User: Which surface of the IDEAL domain-containing protein does this 67-residue minibinder cover?

Target: MIVQVQYMKPFYTKVTGNKLRLVFAYQYFSILKDSEVFHFIPIEGKEIIIDLDTQQIKNQNEVFVFQKNNRFAKLHLYELSFIDSFQEKINEIISNATGKKVVDVPDEVVEIANNLIEEIVAFNKNNLIDKLLDAKDFDGLTKIME

Starting binder: SIIEELDAIIPNAISNYRAIKRIIERRIKELGDKRPEAVALFKEGLKMNEESAKDIVEDAEELKRQQ

Folding the sequences together gives this model.
């Protein structure tokens, strides 16, 4: 299986202490999997937490879901970490955040942003469920509902 | 045209782009003048979503050339 990251742009980033949080909302994140494009949806994991002292991902067991029409793939962040294009995007984001090229999101805006994300989560979950039902993919429905 | 070609290659991405665009636009309208920093964030998110759609089209065209 060959996976390449095409896009990876967080909706927002937040620095708290020595942790950098990359928060994704919708199709800012796409992968090429065996010549097919899958798009991130935030129905499970939706953030990457990086320790700025070590520059390592702390939540490596987080599961990200990627969708193409009525199909989906689940990848742990540790699986993505083995991909050169993923590491390149991570390093670019860290460089921008430590170089102060990205304005940190104010605390009062974080709650408003997360409320938007929850609406996007609900849309994407319903959309995938509808597509799995249309395809009669009951195994897929079981995996999403748990 | 470009959207139709993308729909043949990345159909879910374009459909979600349109729905997410409508959600963000409605939220910006609801926030109005009261929360300018949140509106600025959402407008930047909308621009990034539009740029991503353009880049998806460009990458899809490149993938076709490589196949």

Advisor: The binder's two helices cover a helical stretch of the target that includes I112, L116, E119 and F123, along with neighboring strands and a loop bearing F11, Y26 and Y28. All structures and binding effects here are computed predictions, so experiments might show something different.

User: What does S52M do in the first round?

Advisor: Binder S52, in helix 2, only grazes target Y7, Q27 and Y28. The mutation is predicted to be tolerated, with no clear gain, so the starting design remains the parent sequence. Methionine rests against target Q27 and Y28, but binder A13 loses its backbone hydrogen bond to Q27, perhaps offsetting the added packing.

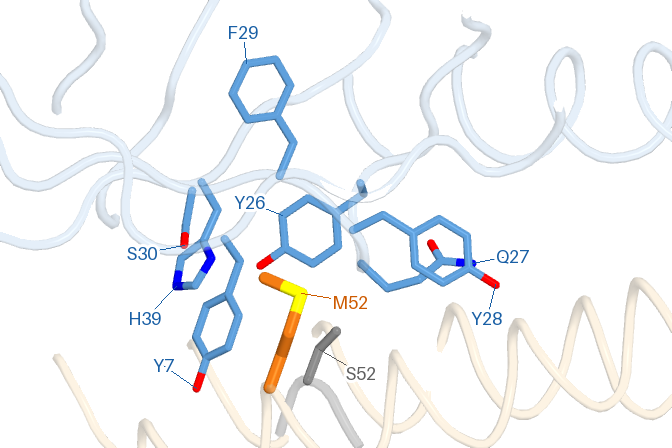
S52M near target Y7, Q27 and Y28, with the old side chain gray, the new one orange and target residues blue. The close-ups each come from a single predicted structure, whose polar contacts are dashed; only those that persist from model to model count as bonds in the text.

User: What about R27V/A38I?

Advisor: Binder R27, in helix 1, forms a salt bridge with target E119, hydrogen-bonds to N115 and lies against L116. Binder A38, in helix 2, contacts target I112. Predicted affinity decreases sharply, and the pair is dropped. No reliable bound arrangement emerges. Valine cannot make arginine's polar contacts and isoleucine may crowd I112, but their effects cannot be separated here.

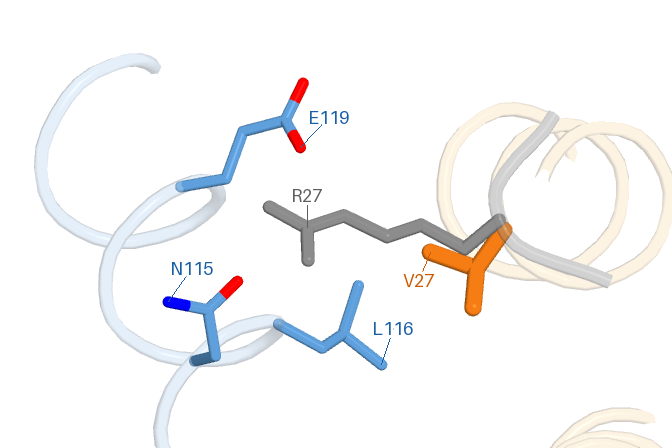
R27V overlaid on the parent pose, beside target N115, L116 and E119.

User: How does F42L fare?

Advisor: Binder F42, in helix 2, sits among target F11, I112, A113 and L116. Leucine is predicted to destabilize the complex severely and is not kept. The binder's placement becomes uncertain, suggesting that a smaller aliphatic side chain cannot fill this hydrophobic patch as the ring does.

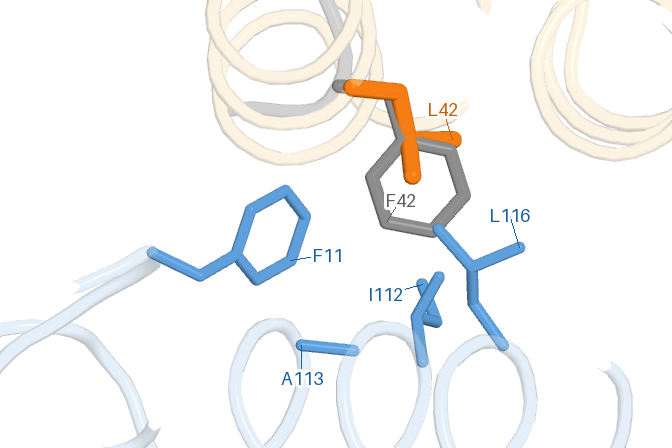
F42L among target F11, I112, A113 and L116.

User: And I10L/N16W?

Advisor: Both lie in binder helix 1, where I10 has no consistent target contact and N16 leans on target F123. The modelled interface deteriorates greatly, so the parent sequence stays. L10 still lacks a steady partner, while W16 reaches target Y26 as well as F123. However, the binder shifts, losing contacts with target N69, Q27 and Y7. Accommodating the bulky tryptophan may cause this, though I10L could contribute.

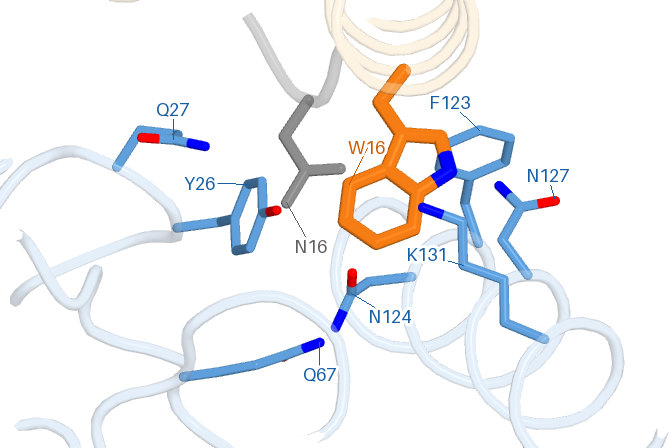
N16W near target Y26, Q27, F123 and N127.

User: What happens with R26Y?

Advisor: Binder R26, in helix 1, makes a salt bridge with target E119. Tyrosine is expected to reduce affinity substantially and is rejected. There is no dependable pose to inspect, but losing the positive charge beside the glutamate is a plausible cause.

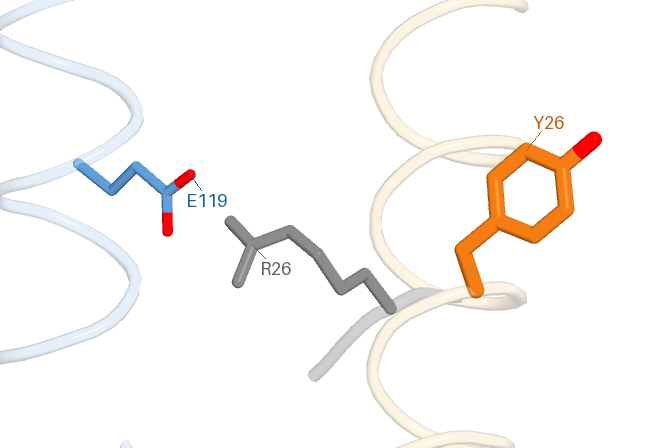
R26Y overlaid on the parent pose, beside target E119.

User: What does R27L do?

Advisor: It replaces the binder arginine that engages target N115, L116 and E119, this time with no accompanying mutation. The change is predicted to be highly damaging, and arginine stays. The new contacts cannot be assigned with confidence. As with valine, hydrophobic bulk seems a poor substitute for a long side chain that both packs and pairs with E119.

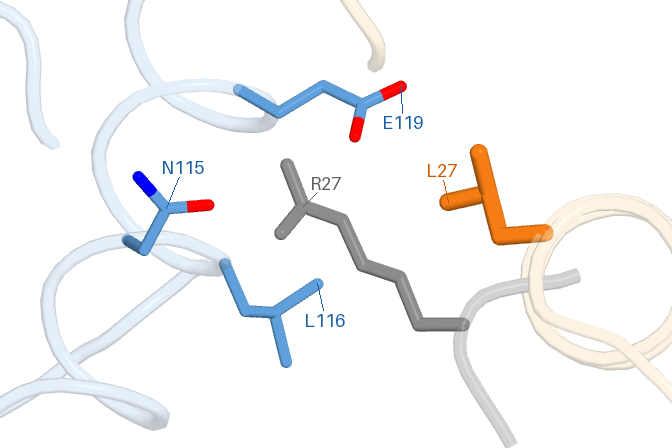
R27L overlaid on the parent pose, near target N115, L116 and E119.

User: How about M48F/D59N?

Advisor: In binder helix 2, M48 lies against target K9 and Y28, while D59 brushes target Q6 and Y7. The modelled interface improves, and M48F/D59N becomes the parent sequence. F48 keeps methionine's partners and adds target Y26, whereas N59 only skims Q6. Elsewhere, binder E5 gains a salt bridge with target K68, binder N12 trades packing for a hydrogen bond with target N69, and binder A13 loses its bond to target Q27. A ring settling between tyrosines could explain the gain, but neither mutation is tested alone.

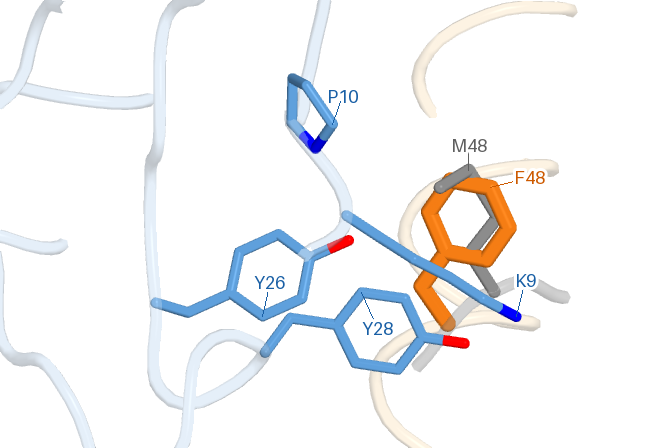
M48F beside target K9, P10, Y26 and Y28.

User: What comes of N16Y/F42V?

Advisor: Binder N16 now makes only glancing contact with target Q27, F123 and N127, while binder F42 still occupies the patch between target F11 and L116. Predicted affinity decreases steeply, so neither mutation carries forward. The binder finds no well-defined position. Valine may underfill the patch, as leucine seems to, although the tyrosine may also interfere.

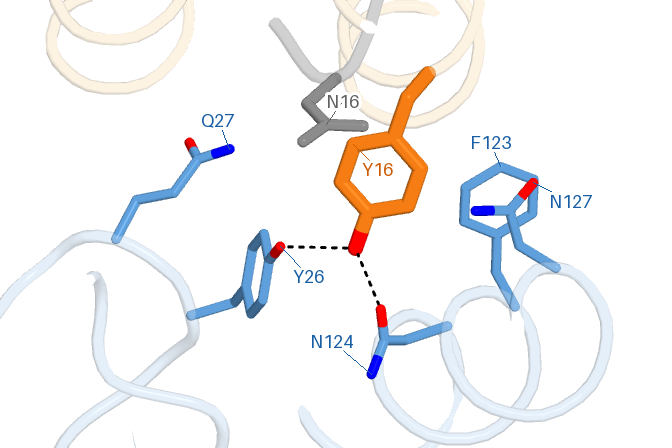
N16Y near target Y26, Q27, F123 and N127.

User: And F42R/F48T?

Advisor: Binder F42 contacts target F11, I112, A113 and L116, and binder F48 contacts target K9, Y26 and Y28. This pair is predicted to destabilize the complex greatly and is discarded. No trustworthy pose results. Removing both rings probably sacrifices packing, and arginine would bring a charge into nonpolar surroundings.

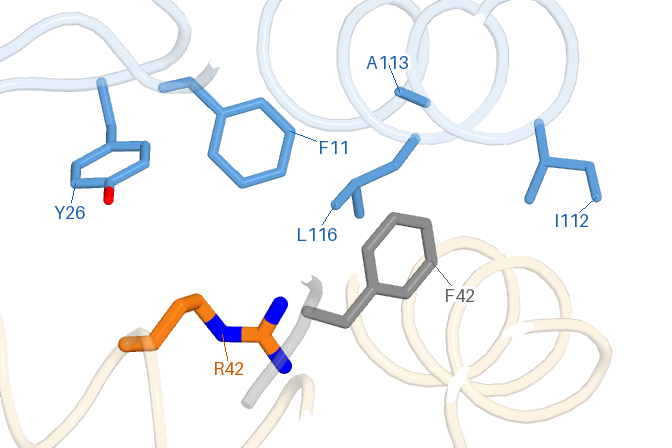
F42R overlaid on the parent pose, among target F11, I112, A113 and L116.

User: What about F42M alone?

Advisor: The binder again gives up the ring that meets target F11, I112, A113 and L116. A large reduction in affinity is expected, so F42 remains. The bound geometry is uncertain. Since methionine and leucine are both hydrophobic, the patch probably favors phenylalanine's size and flat shape as well as its nonpolar character.

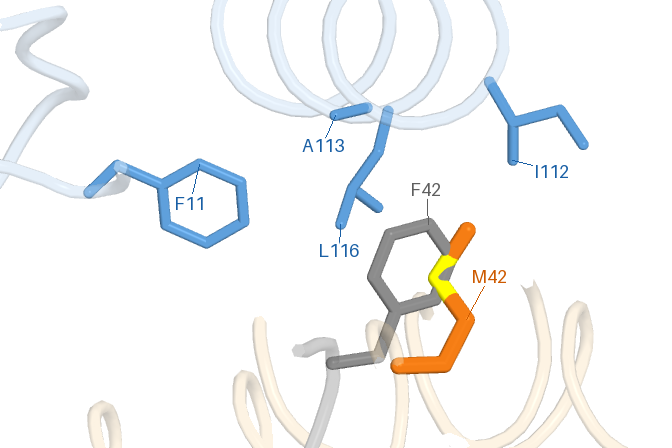
F42M among target F11, I112, A113 and L116.

User: How does the round with I23A/L31V go?

Advisor: In binder helix 1, I23 rests on target E119 and F123, and L31 on target I112. The pair is predicted to be very damaging and is set aside. V31 still reaches I112, but A23 retains only E119, and binder F48 loses target Y26. Shortening these side chains likely loosens the fit, though the share of each is unknown.

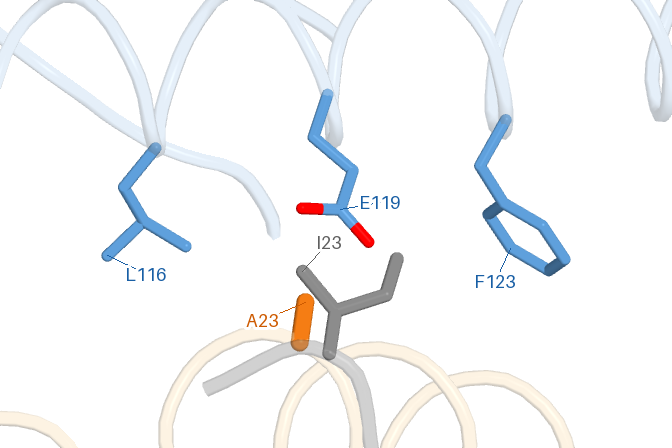
I23A beside target L116, E119 and F123.

User: What does G45L/F48K do?

Advisor: Binder G45, in helix 2, scarcely reaches target F11 and Y26, while binder F48 lies against target K9, Y26 and Y28. The modelled interface deteriorates markedly, leaving the parent sequence unchanged. L45 meets target F11, but K48 merely grazes P10 and F11. New contacts appear, including a salt bridge from binder D55 to target K9, while binder N12 loses its hydrogen bonds to target N69 and K131, and binder L41 leaves F11. Losing the aromatic ring may outweigh the additions, but leucine's own effect is unresolved.

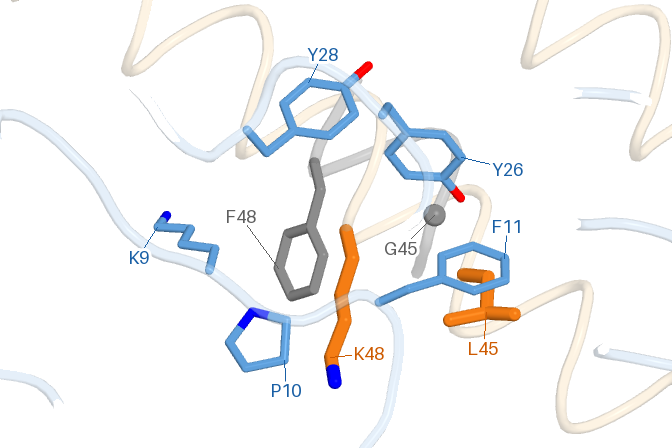
G45L/F48K near target K9, P10, F11, Y26 and Y28.

User: And I23F/S52W?

Advisor: Binder I23 contacts target E119 and F123, and binder S52 now rests on target Y28. Together the mutations are expected to reduce affinity strongly, so neither is kept. F23 has the same partners as isoleucine, and W52 spreads over target Y7, Q27 and H39. Binder G45 gains a backbone hydrogen bond to target Y28, while binder F48 loses target Y26. These contacts do not readily explain so large a drop.

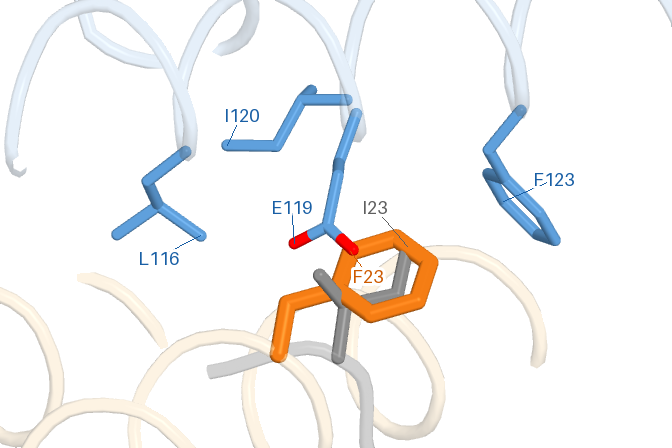
I23F beside target L116, E119, I120 and F123.

User: What about I23L/I56A?

Advisor: Binder I23 lies on target E119 and F123, and binder I56, in helix 2, touches target H39. Predicted affinity decreases by a wide margin, and the parent sequence stands. L23 keeps only E119, and A56 has no lasting contact. The binder shifts, gaining packing through its N16 and Y17 but losing contacts made by its N12, F48 and S52. Either isoleucine, or both, may help hold the helices in register.

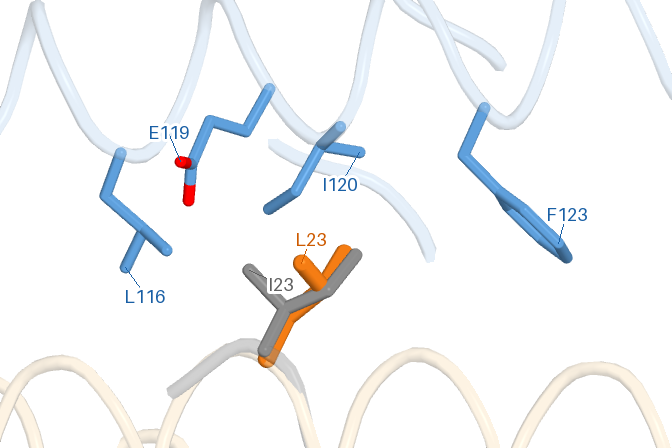
I23L beside target L116, E119, I120 and F123.

User: How does R35H/N49Q fare?

Advisor: Binder R35, in the connecting loop, leans on target I112, while N49, in binder helix 2, lightly touches target Y26. The pair is predicted to be advantageous and joins the parent sequence. H35 keeps I112 and both packs against and hydrogen-bonds to target E108. Q49 only brushes target Y26 and Q27. The compact histidine may anchor the loop better, though its contribution is not isolated.

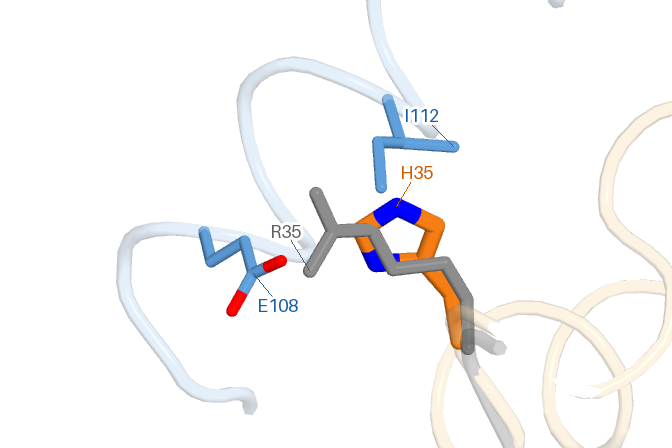
R35H beside target E108 and I112.

User: What happens with G45M?

Advisor: Binder G45 has no side chain and only skims target Y26. Methionine is expected to enhance affinity and is carried forward. It reaches target F11, Y28 and L116, probably filling vacant space between the aromatic residues and the target helix. Nearby, binder F48 exchanges target K9 for Y7, and binder L41 loses target Y12. Binder N16 gains a hydrogen bond to target N127, binder R27 loses one to the backbone of target N115, and binder E37 approaches the like-charged target E108.

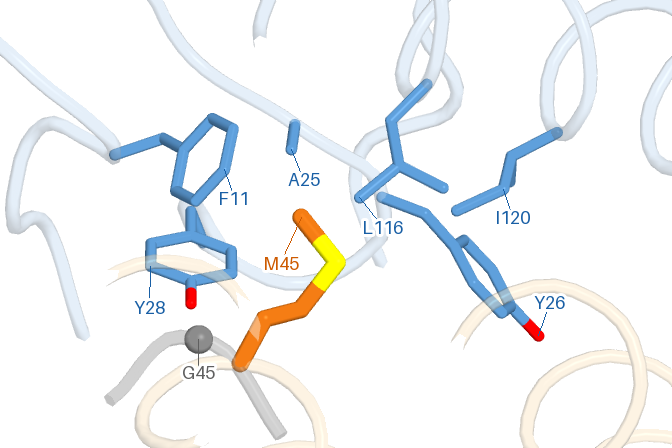
G45M among target F11, Y26, Y28 and L116.

User: Which design is best overall?

Advisor: The one carrying R35H/G45M/M48F/N49Q/D59N, whose interface is confidently modelled and whose predicted affinity is far above that of the start.

Final binder: SIIEELDAIIPNAISNYRAIKRIIERRIKELGDKHPEAVALFKEMLKFQEESAKDIVENAEELKRQQ

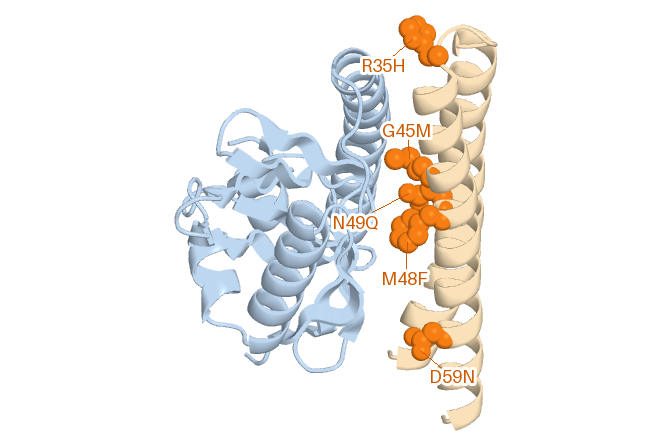
The whole final complex, with the target pale blue, the binder pale orange and side chains that differ from the start as orange spheres.

User: What does this target want from a binder?

Advisor: The predictions favor a closely fitted hydrophobic center: phenylalanine at binder position 42 against target F11, I112, A113 and L116, and methionine at 45 spanning target F11, Y28 and L116. Beside it, they favor arginines at binder 26 and 27 to pair with target E119. Single mutations support all four choices.

Evidence from paired mutations is less direct. It points to an aromatic ring at binder 48 beside target Y28, isoleucines at binder 23 and 56, and histidine at binder 35 near target I112. In the final model, binder I20 also packs against target Y26, I120 and F123, while the amides of binder N12, N16 and Q49 supply hydrogen bonds.

The predictions argue against smaller or charged replacements for binder F42 and against uncharged, hydrophobic replacements for either arginine. More tentatively, they disfavor large rings at binder 16 and polar side chains at 48. Extra contacts alone are a poor guide, since added bulk appears to help where it fills a gap and preserves the surrounding fit.